The target was a WYL domain-containing protein from Shouchella.

Target sequence: MMIRLLNRAATEQGRVELIYEAKNKKLTQREVTVYTVTETHVFCYCHLKNAYRAFALDHILSCAWLTNKRGNRSLIG

Starting antibody Fv, numbered sequentially along each chain: VH: QVQLQESGPGLVKPSETLSLTCTVSGGLKYFLFYSWIRQPPGKGLEWIGYIFGLGITEYNPSLKSRVTISVDTAKNQFSLNLNSVTAADTAVYYCARMDYRESDYDGDALSIEVWGQGTPVTVSS VL: DIVMTQSPLSLPVTPGEPASMSCRSSQSLLDSDGDTYLDWYLQKPGQSPQLLIYLASNLASGVSDRFSGSGSGTNFTLKISRVEAEDVGVYYCMQILELPYTFGPGTKVDIK

Predicted structure:
Amino acid sequence: MMIRLLNRAATEQGRVELIYEAKNKKLTQREVTVYTVTETHVFCYCHLKNAYRAFALDHILSCAWLTNKRGNRSLIG
Amino acid sequence: QVQLQESGPGLVKPSETLSLTCTVSGGLKYFLFYSWIRQPPGKGLEWIGYIFGLGITEYNPSLKSRVTISVDTAKNQFSLNLNSVTAADTAVYYCARMDYRESDYDGDALSIEVWGQGTPVTVSS
Amino acid sequence: DIVMTQSPLSLPVTPGEPASMSCRSSQSLLDSDGDTYLDWYLQKPGQSPQLLIYLASNLASGVSDRFSGSGSGTNFTLKISRVEAEDVGVYYCMQILELPYTFGPGTKVDIK
Repeated sequence: MMIRLLNRAATEQGRVELIYEAKNKKLTQREVTVYTVTETHVFCYCHLKNAYRAFALDHILSCAWLTNKRGNRSLIG
Repeated sequence: QVQLQESGPGLVKPSETLSLTCTVSGGLKYFLFYSWIRQPPGKGLEWIGYIFGLGITEYNPSLKSRVTISVDTAKNQFSLNLNSVTAADTAVYYCARMDYRESDYDGDALSIEVWGQGTPVTVSS
Repeated sequence: DIVMTQSPLSLPVTPGEPASMSCRSSQSLLDSDGDTYLDWYLQKPGQSPQLLIYLASNLASGVSDRFSGSGSGTNFTLKISRVEAEDVGVYYCMQILELPYTFGPGTKVDIK
């Protein structure tokens, strides 16, 4: 379910919110454009940090389309 | 462990194009970054640019008008072309792969993981 | 461009003793998430550079724990707790916060 959303995000270049459990056990939130998803990681550009990051899938607690690019409306384009 | 090997001519005439190729053991990975970096004799390091994905490039503005980085996935290679060279372009040229490293605060962040051996290039008549 | 400087440019060392060197950036390398986008590389004589420290303080895989890095704003330090003969070479800091990525001029470490 999360993998399907992330794969679509990579294809459609939509912005996604990730909730991530960092190694220090803190929960963090970030806005990303997904470039690719592997069996173990999602590879992104983080717009808040202007940096490329990779997130371990096992540590992503949730992901969702950002409200500014609602999925239903982006499907028309 | 991945290995990177530069190849190309060691001598290039002024005003011509410098062409180098880097062969990557195990092939190119779409999600990783492949950089060129150079080091003039007795001097420090200068980042030239990188390529990733299907051909997304970024170049050092100091070289952007003359530089092209490209990939050939079938040959496990990425290449550097530098046009209109002068003696100032004499350097050891390194190819490098950038990969992600663990962070305590966020997802993994890019660093240069592996460097090639470097190939000396002289620009001379 | 972010300008990186290093001090000293030449650092004579004695095996068995500690050593320390500094790197300074023209603007903060600390991001809002807490990461500091500074890497350290060692270029041994006749070799290509190798990663020592990433994100200011994290030891790269396979690197001796005699090395440590610190700093979080514009001032960074690399320390060697006990110098060995194989530590000779030029140490570069590199910022990877924004393009173009830039290196410091290097600190050349030589045995006295």

All structures were modelled, and every statement about binding is a prediction drawn from them rather than a measurement.

## Variant 1: CDR-H2 and CDR-L1

The first variant combined VH Phe52→Tyr with VL Asp35→Arg. In the starting design, the initial reference, VH Phe52 rested against target Tyr52, while VL Asp35 had no stable contact. When it came to this pair, predicted binding got worse. The variant could not be placed reliably on the target, so neither the added hydroxyl nor the charge reversal could be singled out.

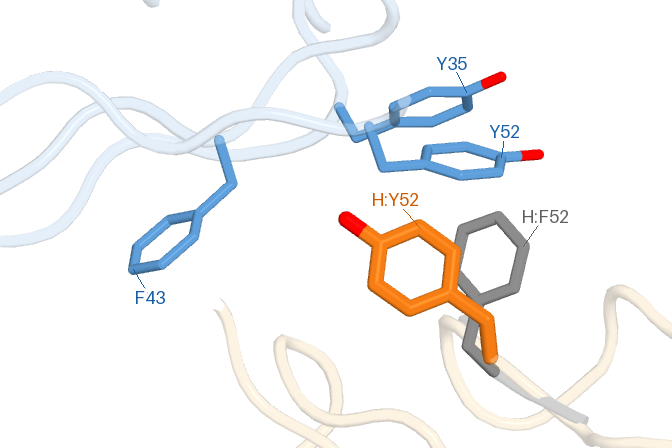
VH Phe52→Tyr is overlaid on the earlier pose near target Tyr35, Phe43 and Tyr52, with the old side chain gray, the new one orange and the target blue. In every panel, a dashed line is a polar contact in that particular model; the discussion ignores those that don't recur across predictions.

## Variant 2: CDR-H3

VH Ser103→His and VH Tyr105→Phe replaced residues that only grazed the target, the serine at Lys23 and the tyrosine at Ala22 and Asn24. For these changes, predicted binding was steady. The histidine formed a backbone hydrogen bond with target Asn24 and the phenylalanine lay against Ala22 and Lys26, apparently without net benefit.

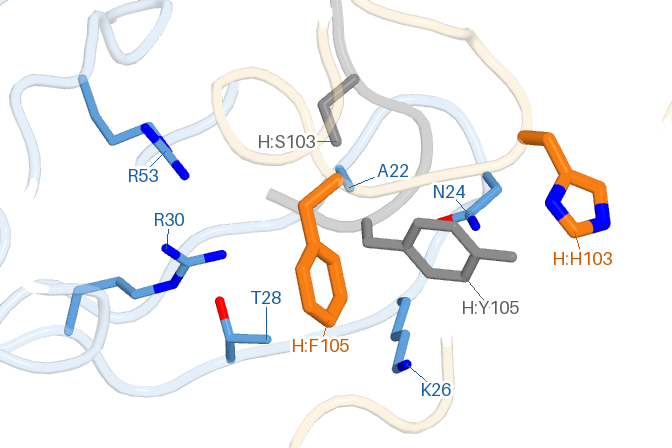
VH Tyr105→Phe and Ser103→His are shown near target Ala22, Asn24 and Lys26.

## Variant 3: CDR-H2 and CDR-L3

VH Phe52→Ile removed the ring beside target Tyr52, and VL Leu97→Val shortened a residue with no lasting contact. The mutant was expected to bind about as well as the reference. VH Ile52 and Ile56 now met target Phe43, while VH Glu102 no longer packed against target Lys23. Gains and losses may have balanced.

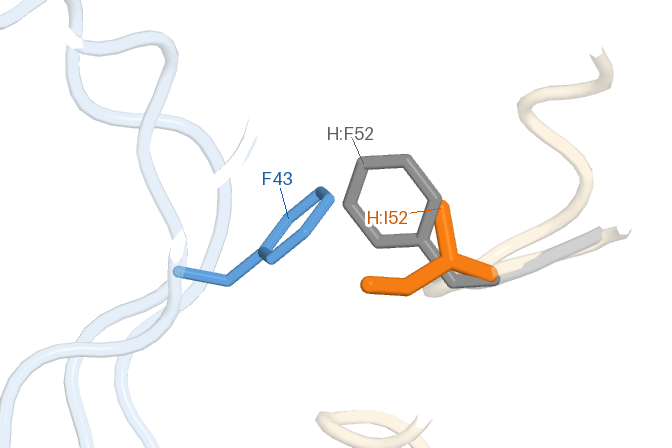
VH Phe52→Ile is shown beside target Phe43, with the old binder overlaid on the new pose.

## Variant 4: CDR-H2 and CDR-H3

VH Ile56→Val altered a residue brushing target Tyr35, and VH Asp104→Glu lengthened one with a backbone hydrogen bond to target Asn24. Introducing both was predicted to leave binding intact. The valine skimmed target Tyr52, and the glutamate bonded main chain to main chain with Lys23 and Asn24, an interaction that needs no particular side chain.

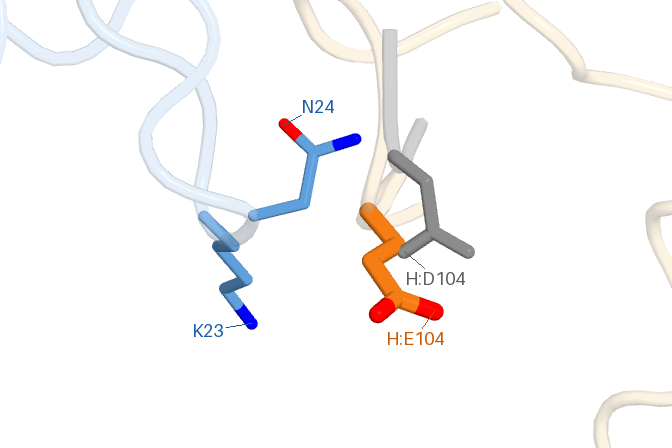
VH Asp104→Glu is shown with target Lys23 and Asn24.

## Variant 5: CDR-H1 and CDR-H3

VH Phe31→Tyr, at a ring lying against target Phe43, was paired with VH Asp104→Glu beside target Asn24. Predicted affinity improved, and this variant became the reference. The tyrosine contacted target His41 as well as Phe43, while the glutamate both hydrogen-bonded and packed with Asn24. Broader contact at both sites may have helped, although neither change was tested alone.

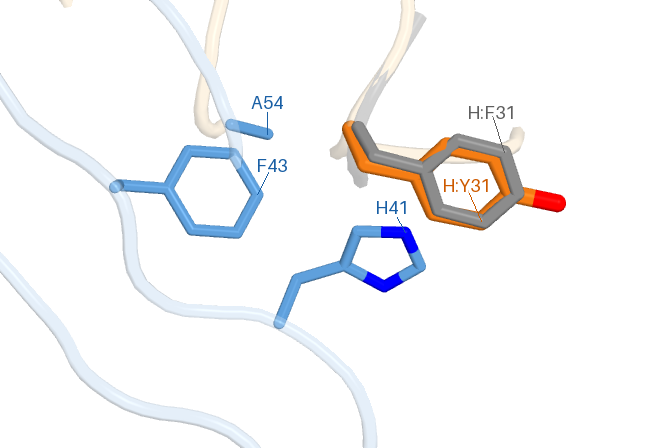
VH Phe31→Tyr is shown near target His41, Phe43 and Ala54, with the old binder overlaid on the new pose.

## Variant 6: CDR-H3

VH Tyr100→Gln replaced a ring that packed against target Arg53 and hydrogen-bonded to the Ala54 backbone. VH Asp108→Trp replaced an acid that formed salt bridges with target Arg30 and Arg53 and touched Lys49. With these changes, predicted binding got worse. No dependable pose emerged, but losing both a ring and a negative charge beside basic residues was a plausible cause.

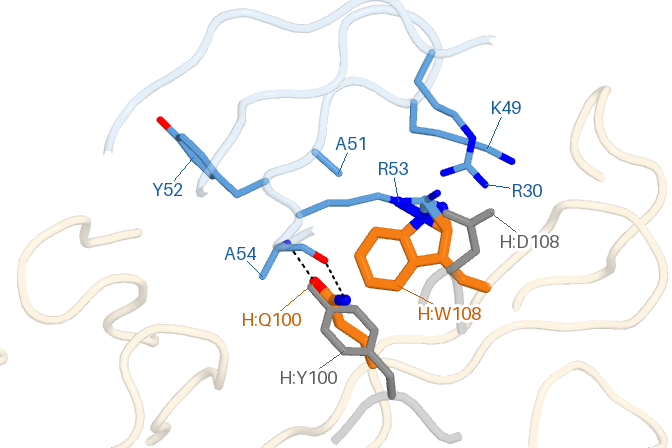
VH Asp108→Trp and Tyr100→Gln are shown near target Arg30, Lys49, Arg53 and Ala54.

## Variant 7: CDR-H1 and CDR-H3

VH Phe33→Asn removed a ring adjoining target Tyr52, and VH Asp106→Glu extended an acid then only lightly touching target Ala22 and Arg53. For this pair, predicted binding was lower. The asparagine made no stable contact, the glutamate met target Thr28 and formed a backbone hydrogen bond with Arg30, and VH Tyr30 lost its hydrogen bond to target Thr38. The new contacts apparently did not offset the losses.

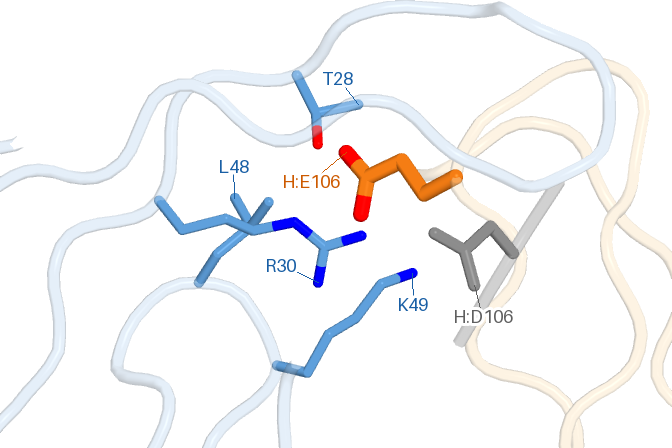
VH Asp106→Glu is shown near target Thr28, Arg30 and Lys49, with the old binder overlaid on the new pose.

## Variant 8: CDR-H1 and CDR-H2

VH Tyr31→Asp and VH Ile56→Arg changed residues lying against target His41 and Phe43, and against target Tyr52, respectively. The mutant was expected to bind far less avidly than the reference. Its position on the target was uncertain. Burying charges against this aromatic surface probably carried a cost in stripping away their water.

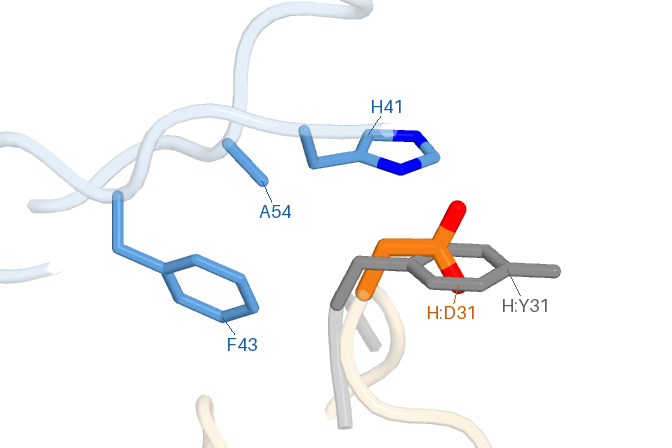
VH Tyr31→Asp is overlaid on the earlier pose near target His41, Phe43 and Ala54.

## Variant 9: CDR-H1 and CDR-H2

VH Tyr31→Thr removed the ring on target His41 and Phe43, and VH Phe52→Ile removed one then spanning target Phe43, Tyr52, Arg53 and Ala54. Introducing both was predicted to lower binding. The threonine touched target His41 and Ala54, and the isoleucine kept only Phe43 and Tyr52. VH Gly107 also lost a backbone hydrogen bond to target Arg53. The smaller side chains probably covered this surface less well, despite new packing by VH Tyr30 and Ile56.

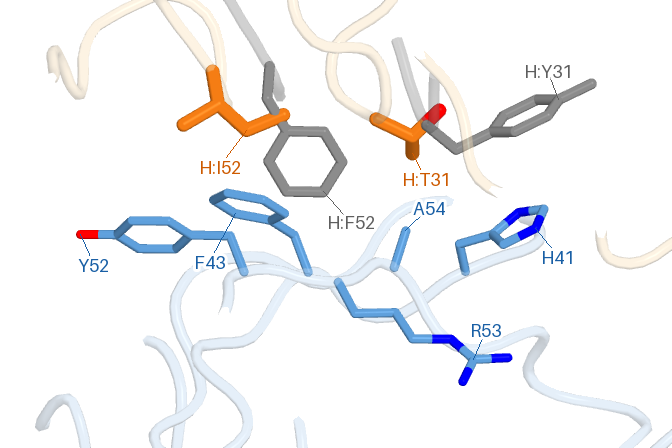
VH Phe52→Ile and Tyr31→Thr are shown near target His41, Phe43, Tyr52 and Ala54.

## Variant 10: CDR-H3

VH Tyr100→Trp enlarged the ring contacting target Arg53 and Ala54, while VH Ala109→Ile enlarged a residue with no persistent contact. Predicted affinity improved greatly, and both changes passed into a new reference. The tryptophan spread across target Phe43, Tyr52, Arg53 and Ala54, and the isoleucine also packed against Arg53. The pose shifted: VH Phe52 reached target Tyr35, VH Glu102 formed a salt bridge with target Lys23, and VH Tyr30 left target Thr38 and Phe43 for Thr36. A broad indole and a branched hydrocarbon suit aromatic rings and the stem of an arginine, which may explain their joint effect.

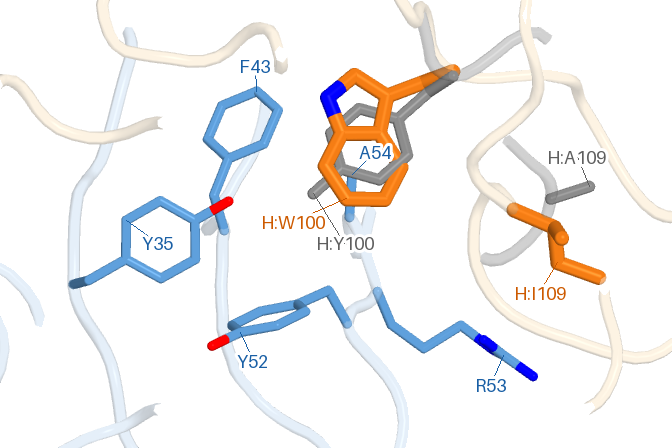
VH Tyr100→Trp and Ala109→Ile are shown near target Phe43, Tyr52, Arg53 and Ala54, with the old binder overlaid on the new pose.

## Variant 11: CDR-H1 and CDR-H2

VH Leu32→Tyr and VH Gly53→Ser changed residues without stable target contacts. When it came to this pair, predicted binding got better, and the variant became the reference. The new tyrosine still made no regular contact, and the serine only grazed target Thr36. Elsewhere, VH Tyr31 gained target Thr38 and VH Ile56 gained target Tyr35, while VH Tyr30 and Glu102 lost some packing. The benefit may have come indirectly, through loop shape.

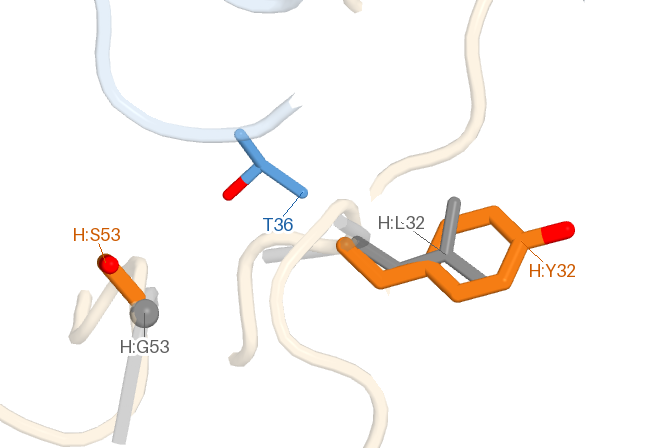
VH Gly53→Ser and Leu32→Tyr are shown with target Thr36.

## Variant 12: CDR-H2 and CDR-H3

VH Glu58→Asp shortened a residue with no lasting contact, and VH Asp106→Ser neutralized one now salt-bridged to target Arg30 and Arg53. For these changes, predicted binding was much lower. The new aspartate brushed target Tyr52, the serine barely reached the arginines, and VH Glu104 lost its main-chain bond to target Asn24. New contacts from VH Tyr105 and VL Ser32 apparently could not replace the salt bridges.

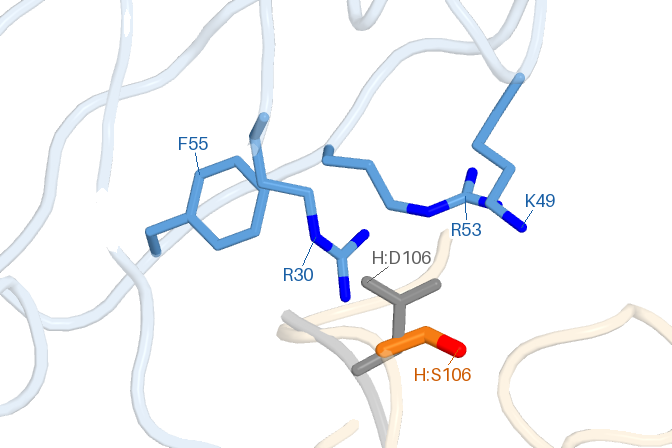
VH Asp106→Ser is shown near target Arg30, Lys49, Arg53 and Phe55.

## Variant 13: CDR-H1 and CDR-L1

VH Tyr30→Arg and VL Ser32→Asn altered residues skimming target Thr36 and Lys49, respectively. The mutant was expected to bind much as the reference did. The arginine also just skimmed Thr36, the asparagine had no stable contact, and VH Glu102 regained its packing against target Lys23. Both changed positions seemed peripheral.

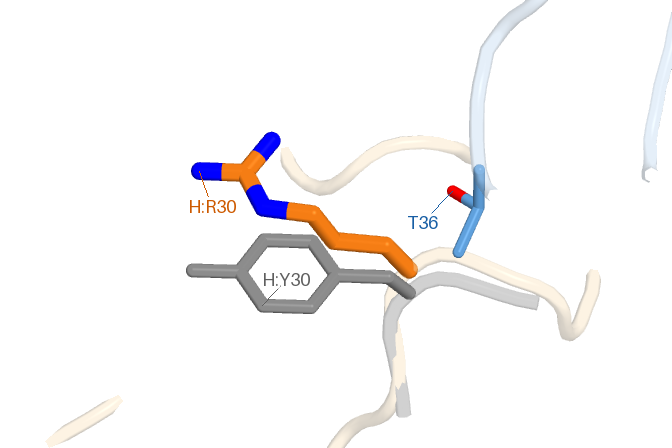
VH Tyr30→Arg is shown beside target Thr36.

## Variant 14: CDR-H3 and CDR-L3

VH Asp106→Ser again removed the acid between target Arg30 and Arg53, this time alongside VL Ile96→Gly at a position without steady contact. Introducing both was predicted to lower binding sharply. The serine hydrogen-bonded to both arginines, and VL Asp31 gained a salt bridge to target Arg53. Two large losses with different accompanying changes suggested that a neutral hydroxyl could not replace the charge at VH 106.

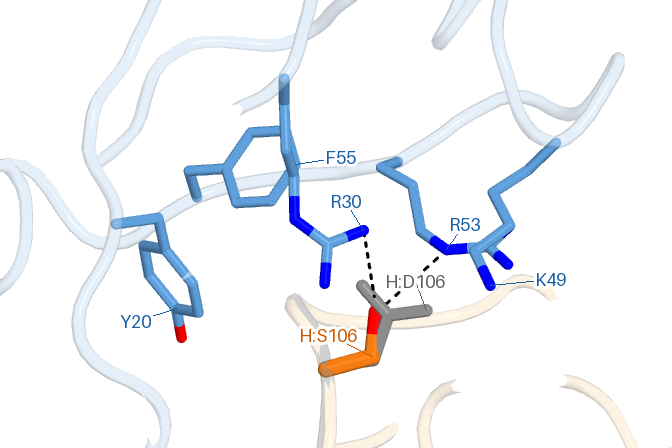
VH Asp106→Ser is shown among target Tyr20, Arg30, Arg53 and Phe55.

## Variant 15: CDR-H2 and CDR-H3

VH Phe52→Met replaced the ring on target Tyr35 and Tyr52, and VH Ile109→Glu replaced the hydrocarbon against target Arg53. Predicted affinity worsened. The methionine kept only Tyr35, and VH Ile56 lost that residue although VH Phe33 gained it. The glutamate still packed against target Arg53 and added a salt bridge, which perhaps failed to repay the loss of nonpolar contact.

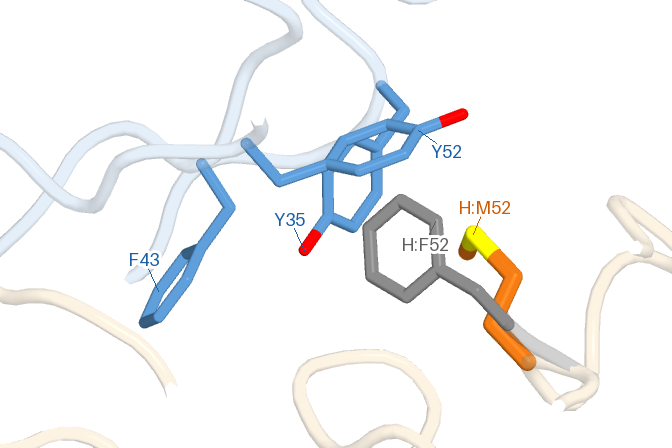
VH Phe52→Met is shown near target Tyr35, Phe43 and Tyr52.

## Variant 16: CDR-H1 and CDR-H3

VH Tyr31→Phe removed the hydroxyl from a ring on target Thr38 and Phe43, and VH Glu104→Gln neutralized a residue bonded through its main chain to target Lys23 and Asn24. With this pair, predicted binding got much worse. The phenylalanine kept only Phe43, while the glutamine retained its main-chain bonds and packed against Lys23. The lost Thr38 contact or the lost charge near the lysine may have contributed, though the contacts changed little for so large an effect.

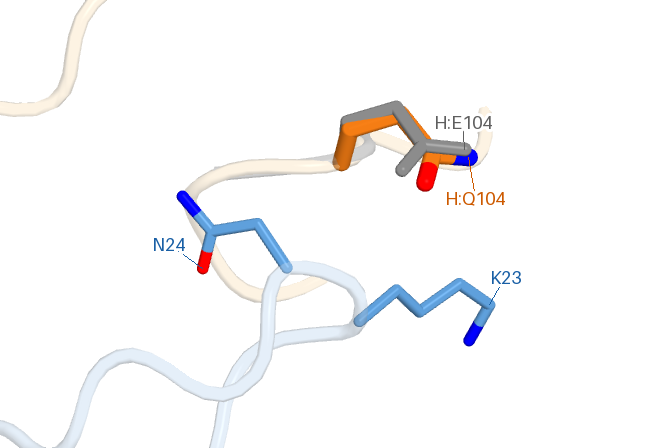
VH Glu104→Gln is shown with target Lys23 and Asn24.

## Variant 17: CDR-H1 and CDR-H3

VH Phe33→Tyr added a hydroxyl to the ring against target Tyr52, and VH Tyr105→Phe removed one from a ring grazing target Ala22, Asn24 and Arg30. For these changes, predicted binding was far lower. Both rings kept the same partners, so the contacts did not explain the result.

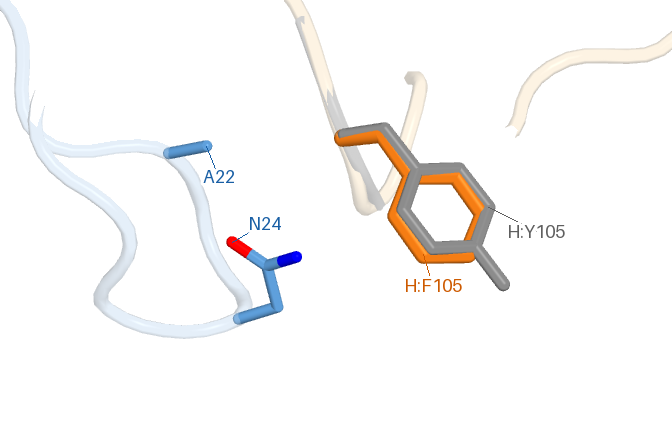
VH Tyr105→Phe is shown near target Ala22 and Asn24.

## Variant 18: CDR-H1 and CDR-L1

VH Phe33→Val removed the ring against target Tyr52, and VL Asp33→Tyr replaced an acid salt-bridged to target Arg30 and Lys49. The mutant was expected to bind about as avidly as the reference. The valine made no stable contact, but VH Tyr50 took up target Tyr52, and the new tyrosine lay across target Thr28, Arg30, Leu48 and Lys49. This packing, with new contacts from VH Phe52 and Ser53, may have compensated.

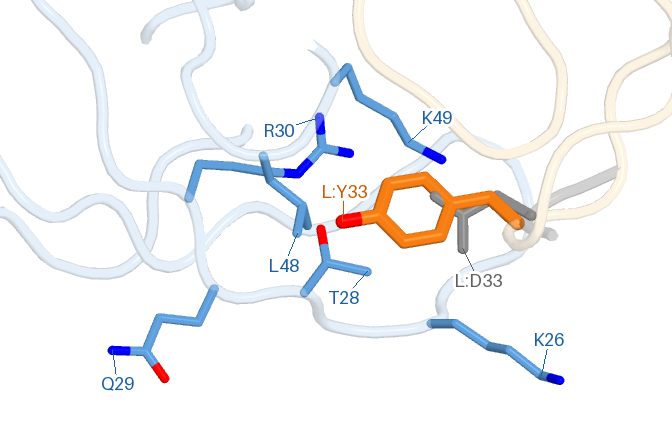
VL Asp33→Tyr is shown near target Thr28, Arg30, Leu48 and Lys49.

## The final design and the target's preferences

Variant 11 was the best design overall, with a confidently modelled interface and far better predicted binding than the start. It carried VH Phe31→Tyr, Leu32→Tyr, Gly53→Ser, Tyr100→Trp, Asp104→Glu and Ala109→Ile.

Final sequence: VH: QVQLQESGPGLVKPSETLSLTCTVSGGLKYYYFYSWIRQPPGKGLEWIGYIFSLGITEYNPSLKSRVTISVDTAKNQFSLNLNSVTAADTAVYYCARMDWRESEYDGDILSIEVWGQGTPVTVSS VL: DIVMTQSPLSLPVTPGEPASMSCRSSQSLLDSDGDTYLDWYLQKPGQSPQLLIYLASNLASGVSDRFSGSGSGTNFTLKISRVEAEDVGVYYCMQILELPYTFGPGTKVDIK

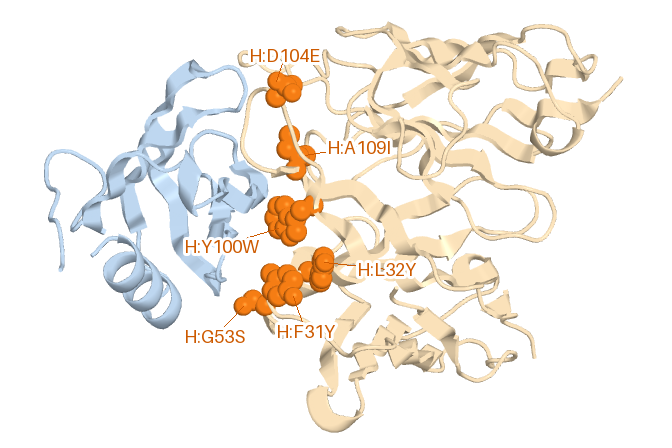
The final complex is shown with the target pale blue, the binder pale orange and side chains differing from the start as orange spheres.

The predictions favored large, uncharged side chains over the target strands bearing Tyr35, Phe43, Tyr52 and Arg53. VH Trp100 and Ile109 together gave the largest gain, flanked by VH Tyr31, Phe52 and Ile56. VH Phe33 also touched this surface, but was replaceable when other contacts formed.

At the basic patch of target Arg30, Lys49 and Arg53, the predictions favored acids, most clearly VH Asp106, supported by VL Asp31 and Asp33, although a tyrosine was tolerated at VL 33. VH Glu102 and Glu104 held the target's Lys23–Asn24 loop, and VH Asp108 bonded to target His41 and the Ala54 backbone.

Because changes came in pairs, most single-position preferences remained inferences. The combinations to avoid were those that neutralized VH Asp106, put charges at VH 31 and 56, or shrank both rings at VH 31 and 52. Even small changes warranted caution, since VH Tyr31→Phe with Glu104→Gln, and VH Phe33→Tyr with Tyr105→Phe, each brought a large predicted loss.